Substitutions in a nanobody against a helix-turn-helix regulator

The target was a helix-turn-helix transcriptional regulator from Micrococcales.

Target sequence: MTTSKKLSDIELAIASVVRGELAKRRLSANAFASKLGLSQPALSAKLRGGTKFSIGELEAFASELGLSLSWVIMSAEKQLQRDPSAVYGLAADQRTDATDRRQEGEQENP

Starting nanobody, numbered sequentially along the chain: QVQLQESGGGLVQAGGSLRLSCAASGSVTPSYAMGWYRQAPGKQREFVAISYKTIILYAGSVKGRFTISRDNAKNTVYLQMNSLEPEDTAVYYCNVSSFGDDYWGQGTQVTVSA

In silico complex, binder last:
Amino acid sequence: MTTSKKLSDIELAIASVVRGELAKRRLSANAFASKLGLSQPALSAKLRGGTKFSIGELEAFASELGLSLSWVIMSAEKQLQRDPSAVYGLAADQRTDATDRRQEGEQENP
Amino acid sequence: QVQLQESGGGLVQAGGSLRLSCAASGSVTPSYAMGWYRQAPGKQREFVAISYKTIILYAGSVKGRFTISRDNAKNTVYLQMNSLEPEDTAVYYCNVSSFGDDYWGQGTQVTVSA
Repeated sequence: MTTSKKLSDIELAIASVVRGELAKRRLSANAFASKLGLSQPALSAKLRGGTKFSIGELEAFASELGLSLSWVIMSAEKQLQRDPSAVYGLAADQRTDATDRRQEGEQENP
Repeated sequence: QVQLQESGGGLVQAGGSLRLSCAASGSVTPSYAMGWYRQAPGKQREFVAISYKTIILYAGSVKGRFTISRDNAKNTVYLQMNSLEPEDTAVYYCNVSSFGDDYWGQGTQVTVSA
């Protein structure tokens, strides 16, 4: 289609962490979507790295599973350190361009 | 074990600024995540900001007004709060995290009057 919006490496890693935790706990993405206030297609798009999770969605995810937002962020960074290309492989192959880093929850240091 | 002490809270008028500090002591390292959460009366505690390695994230309601920073030599995290609004009134908690552990301060009150 047109140029897809680009998620940052950390946003893609977050999606991978969420997907992995659902799999570890044998939780269906379809059954879990309502717990985040999402339709099944919307959650599927986020798990594939097509759209980012909002902070509120990540807080709801963490709370539902007895985790913290900090734990999710630390786990995502750990995946980036070990194998940055593994989290990238879920997104469209046009992830080489600049990303929009001014969205809610974007990495920023004024 | 890690001990946390927040400071810098207080009463301020809308539009004003405050700077919170949280000093961590004990077995904390620069690889710990440090952040801020807040809890208004009758509400659940909510995320404000986190600093972890090169990653800095903010809640949408505070982005552009609040700035998190840290001094790893002092094991201290700061929250500069500008353009304060009455909705920012809450107890602000420092959080320091490693895998498997979360440490929380006792909180510091921030009150923003109209």

All structures and binding effects were computed, not measured.

1. The first mutant combined Leu57→Lys and Tyr58→Asn in CDR2 with Ser98→Ile in CDR3. Leu57 had rested against target Ile73, while Tyr58 grazed target Ile55 and Pro110, and Ser98 grazed target Met74. Predicted affinity was far lower than for the starting design, which remained the current lead. No reliable binding mode emerged. A charge beside hydrophobic Ile73 may have been costly, though the substitutions were not tested separately.

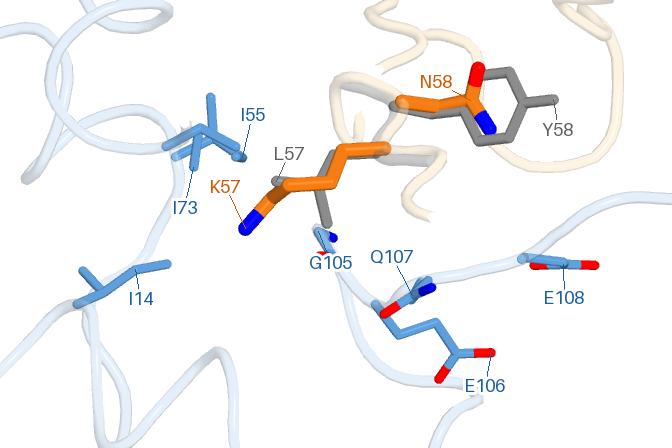
Leu57→Lys and Tyr58→Asn overlaid on the earlier pose near target Ile14, Ile55 and Ile73, with old side chains gray, new ones orange and target residues blue. In every panel, a dashed line is a polar contact in that particular model; the text goes by what most predictions agree on, which may be fewer bonds.

2. Lys53→Met in CDR2 came with Ser97→Leu in CDR3. The lysine had formed a salt bridge with target Glu77, and the serine had sat against target Met74. The pair was predicted to destabilize the complex severely, and the nanobody could not be placed with confidence. Methionine cannot supply the charge pairing, and leucine may have been too bulky.

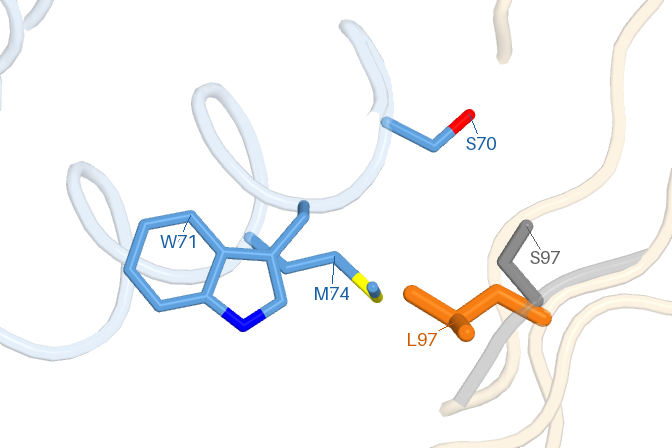
Ser97→Leu overlaid on the earlier pose, with target Ser70, Trp71 and Met74.

3. Ala33→Tyr in CDR1 and Phe99→Tyr in CDR3 changed residues flanking target Met74, with Phe99 also reaching target Ser75 and Lys78. This mutant was expected to be a much weaker binder. Its orientation was uncertain, but a ring replacing a methyl group could have crowded the methionine.

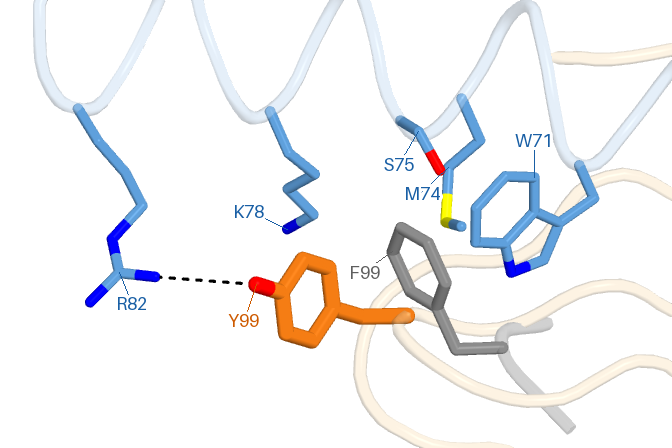
Phe99→Tyr with target Trp71, Met74, Ser75 and Lys78.

4. Next came Ala33→Gly, Ile56→Glu in CDR2, and Ser98→Thr. Ala33 had leaned on target Met74, which Ser98 only brushed, and Ile56 had skimmed target Asn109. The substitutions were predicted to impair binding. The nanobody shifted and its Tyr37 gained a hydrogen bond to target Ser70, but Gly33 scarcely reached Met74, suggesting that the alanine methyl had been useful packing.

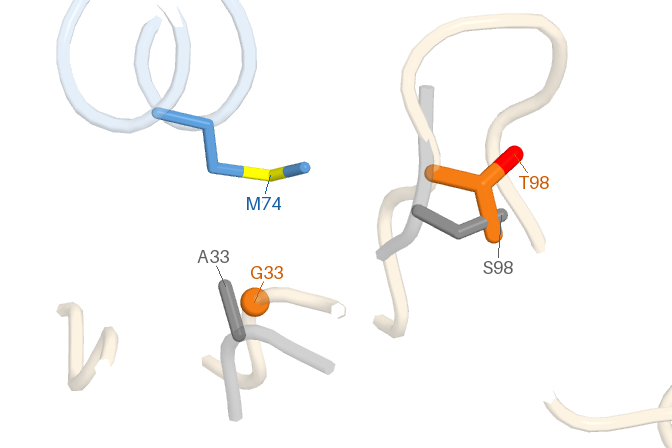
Ala33→Gly and Ser98→Thr beside target Met74.

5. Tyr58→Phe, Ser97→Thr and Phe99→Val were tried together. Tyr58 had been peripheral, whereas Ser97 and Phe99 had both pressed against target Met74. Predicted affinity was much lower, with no dependable model of the complex. Valine probably covered less of the target helix than phenylalanine, and branched threonine may have fitted poorly.

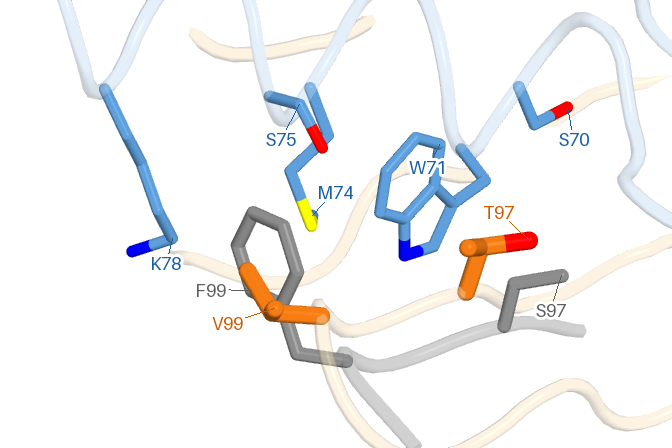
Phe99→Val and Ser97→Thr with target Ser70, Trp71, Met74 and Lys78.

6. Asp101→Asn and Asp102→Glu altered the end of CDR3, where Asp101 had no lasting partner and Asp102 lightly touched target Ser68. They were predicted to improve binding, and this mutant became the current lead. The new residues made much the same contacts, while the nanobody moved, taking Phe99 off target Lys78 and bringing its Lys63 near the like-charged target Lys52. These contacts did not explain the gain.

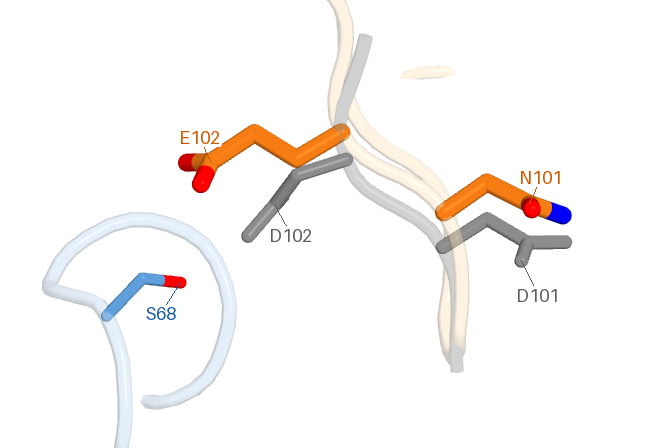
Asp102→Glu and Asp101→Asn with target Ser68.

7. On that background, Tyr52→Asp and Lys53→Leu replaced the CDR2 ring lying across target Met74 and Glu77 and the lysine paired with that glutamate. A far weaker binder was expected, and no trustworthy pose was found. Removing a positive charge while adding a negative one plausibly turned attraction to Glu77 into repulsion.

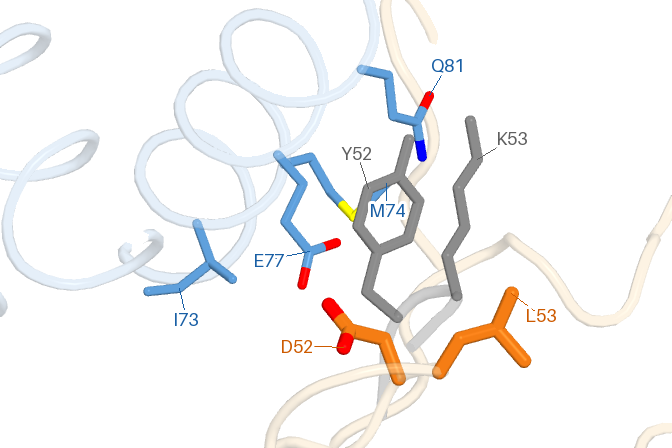
Tyr52→Asp and Lys53→Leu with target Ile73, Met74, Glu77 and Gln81.

8. Lys53→Gln, Leu57→Asp and Tyr58→His all fell in CDR2, where the old residues had respectively paired with target Glu77, covered target Ile73 and brushed target Ile55. The set was predicted to impair binding greatly, leaving the arrangement unresolved. Neutral glutamine cannot form a salt bridge, and burying aspartate against isoleucine would probably cost it favorable contact with water.

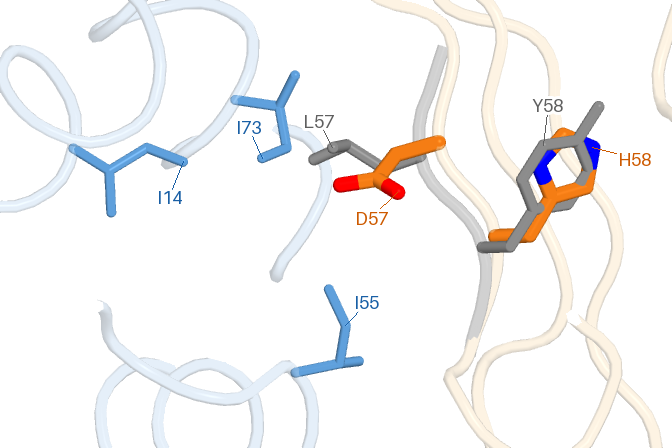
Leu57→Asp and Tyr58→His overlaid on the earlier pose near target Ile14, Ile55 and Ile73.

9. Ser97→Ala was paired with Gly100→Thr in CDR3. In the current lead, Ser97 only skimmed target Ser70 and Met74, and Gly100 had no consistent contact. Predicted affinity was higher, so both were carried forward. Their own contacts changed little, but the pose adjusted and nanobody Asn95 regained a hydrogen bond to target Ser70 seen in the starting design. Alanine may have suited a tight space, or threonine may have stiffened the loop.

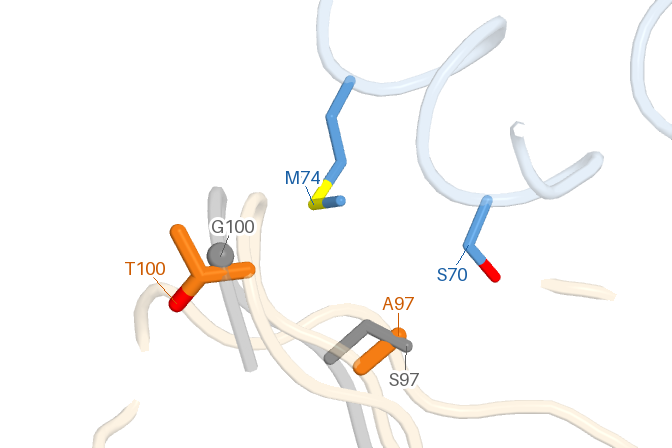
Ser97→Ala and Gly100→Thr with target Ser70 and Met74.

10. The next mutant carried Tyr52→Leu and Glu102→Leu. Tyr52 had covered target Met74 and Glu77, while Glu102 lay at the fringe of target Ser68 and Ser70. The changes were predicted to destabilize the complex markedly. Yet in the shifted model Leu52 reached target Ile73, Met74 and Glu77, and Phe99 recovered target Lys78. The contacts offered no clear explanation, although the flat ring or the glutamate's polarity may have mattered.

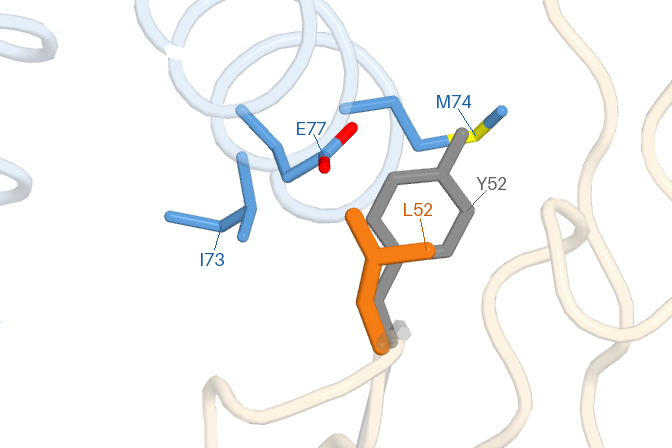
Tyr52→Leu with target Ile73, Met74 and Glu77.

11. Leu57→Val shortened the side chain resting on target Ile73, and Asn101→Gln lengthened one with no regular partner. Predicted affinity was essentially unchanged, and the current lead was kept. Val57 made only glancing contact with target Ile55 and Ile73, suggesting that this position could tolerate a smaller hydrophobic residue.

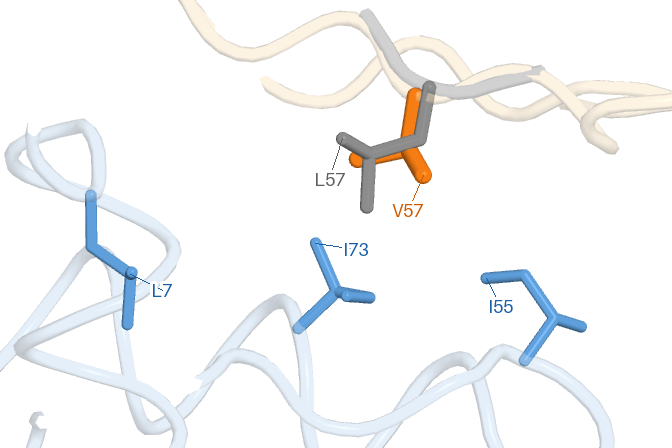
Leu57→Val with target Leu7, Ile55 and Ile73.

12. Tyr52→Thr removed the ring over target Met74 and Glu77, while Ser98→Tyr added one where serine had grazed Met74. The result was expected to be a weaker binder. Thr52 met target Ile73 and hydrogen-bonded to Glu77, and nanobody Tyr37 bonded to target Ser70, but Tyr98 stayed marginal. In the altered pose, nanobody Lys53 and Ile55 both lost hold of Glu77, and the missing salt bridge may have outweighed the gains.

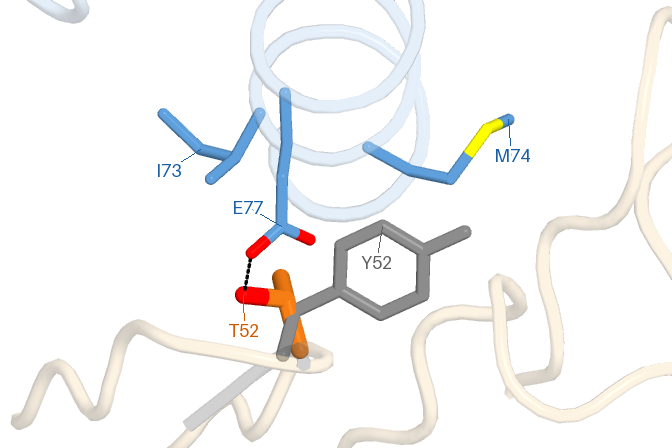
Tyr52→Thr with target Ile73, Met74 and Glu77.

13. Tyr52→Phe, Ser98→Leu and Phe99→Ser all involved neighbors of target Met74, with Phe99 also lying against target Trp71 and Ser75. Predicted affinity was lower. After a shift, Phe52 contacted target Met74, Glu77 and Lys78, Ser99 hydrogen-bonded to target Trp71 and Lys78, and nanobody Tyr37 bonded to target Leu69 and Ser70. These polar contacts perhaps could not replace the hydrophobic surface of Phe99.

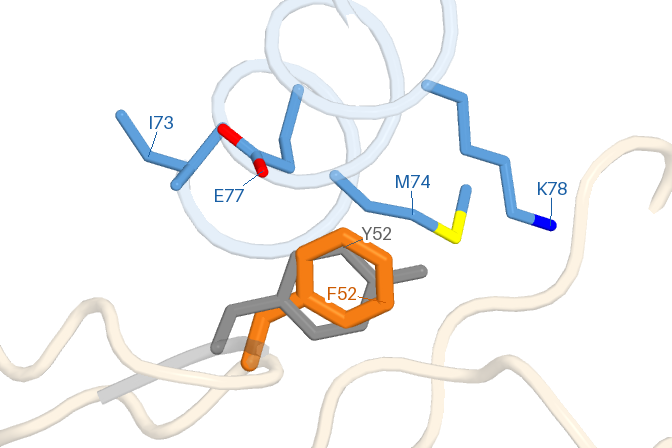
Tyr52→Phe with target Ile73, Met74, Glu77 and Lys78.

14. Ser98→Asn, Thr100→Gly and Glu102→Gln changed lightly engaged CDR3 positions: Ser98 had brushed target Met74, Glu102 had brushed target Ser68 and Ser70, and Thr100 had no persistent contact. Together they were predicted to impair binding sharply, and no convincing complex formed in the model. Such slight contacts did not account for this, though glycine may have loosened the loop.

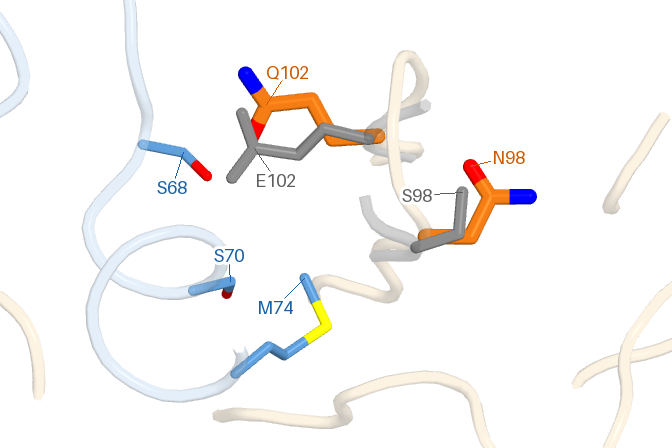
Glu102→Gln and Ser98→Asn overlaid on the earlier pose near target Ser68, Ser70 and Met74.

15. Ser31→Val in CDR1 joined Tyr52→Phe and Leu57→Tyr. Ser31 had lacked a stable partner, Tyr52 had lain on target Met74 and Glu77, and Leu57 on target Ile73. The combination was predicted to stabilize the complex and became the current lead. Tyr57 spanned target Ile55 and Ile73, Phe52 kept the old ring's partners, and Val31 just reached Met74. Framework Tyr37 settled against target Ser68 and hydrogen-bonded to the backbone of target Leu69 and Ser70, although some packing on target Ser75 and Glu77 was lost. Broader hydrophobic coverage was a plausible cause, but no substitution was isolated.

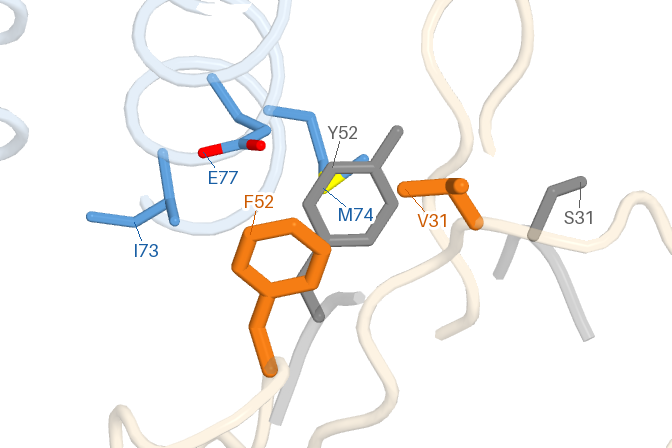
Tyr52→Phe and Ser31→Val with target Ile73, Met74 and Glu77.

16. Tyr58→Thr and Ala97→Val replaced a ring that skimmed target Ile55 and a methyl now seated against target Ser70. This mutant was expected to be a far weaker binder. Val97 additionally reached target Met74, but the nanobody moved: Thr58 had no lasting contact, Ala33 left Met74, and framework Tyr37 and Phe47 lost hydrogen bonds to target Ser70 and Glu59, respectively. Valine may have acted as a wedge, consistent with the earlier leucine and threonine mutants at position 97.

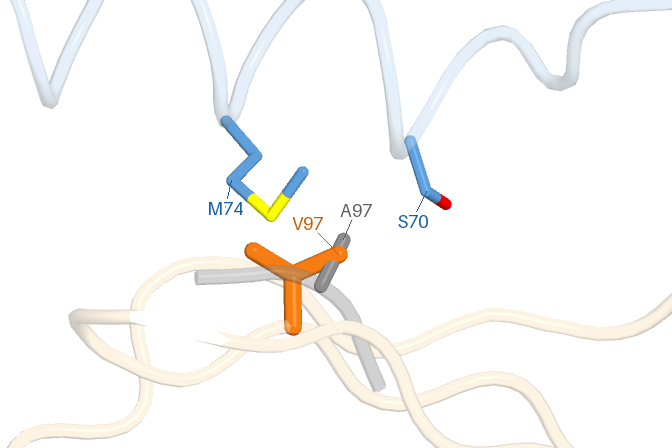
Ala97→Val with target Ser70 and Met74, the old nanobody overlaid on the new pose.

17. Phe52→Arg and Tyr58→Phe changed the ring on target Met74 and Glu77 and the one grazing target Ile55. Predicted affinity was much lower. Arg52 retained Met74 and formed a salt bridge with Glu77, but in the shifted pose Tyr37 lost its hydrogen bonds to target Ser70, and both Phe47 and Phe58 were off target Ile55. The new charge pair apparently did not compensate for the disturbed framework contacts.

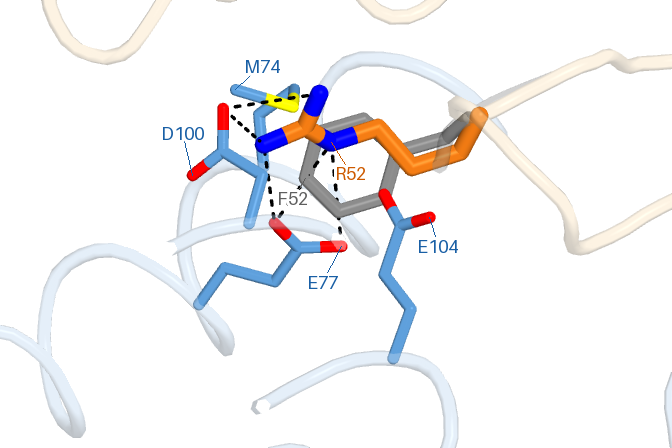
Phe52→Arg with target Met74 and Glu77, the old nanobody overlaid on the new pose.

The best design was mutant 15, with a confidently modelled interface and far higher predicted affinity than the start. It carried Ser31→Val, Tyr52→Phe, Leu57→Tyr, Ser97→Ala, Gly100→Thr, Asp101→Asn and Asp102→Glu.

Final sequence: QVQLQESGGGLVQAGGSLRLSCAASGSVTPVYAMGWYRQAPGKQREFVAISFKTIIYYAGSVKGRFTISRDNAKNTVYLQMNSLEPEDTAVYYCNVASFTNEYWGQGTQVTVSA

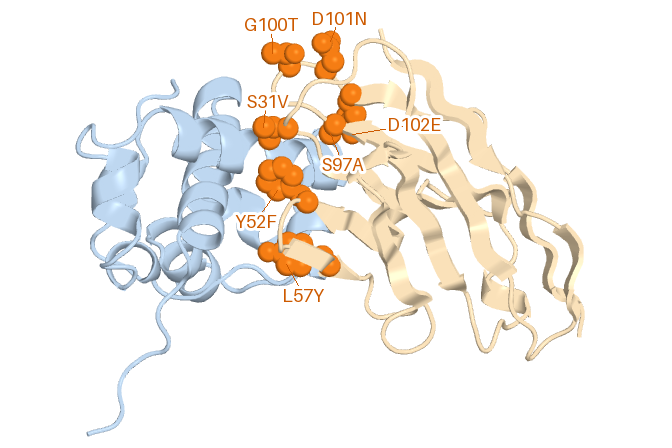
The final complex, with the target pale blue, the nanobody pale orange and substituted side chains as orange spheres.

Overall, the predictions favored a binder that surrounded target Met74 with aromatic rings at 52 and 99 and a small alanine at 33, while Lys53 paired with target Glu77. Position 57 suited an uncharged, largely hydrophobic side chain facing target Ile55 and Ile73, and position 97 a very small one beside target Ser70. The framework carried part of the interface too, with Phe47 on target Ile55, Glu59 and Leu69, and Tyr37 along target Ser68 to Ser70, a stretch also held by hydrogen bonds from nanobody Asn95 and Glu102.

The predictions disfavored charge at 57, nonaromatic residues at 52, larger residues at 97, and replacement of Ala33, Lys53 or Phe99. Every mutant altering Tyr58 or Ser98 also had lower predicted affinity, despite their slight contacts. Since substitutions always came in groups, these preferences remained inferences, but an added hydrogen bond or salt bridge repeatedly failed to improve predicted binding when existing contacts were given up.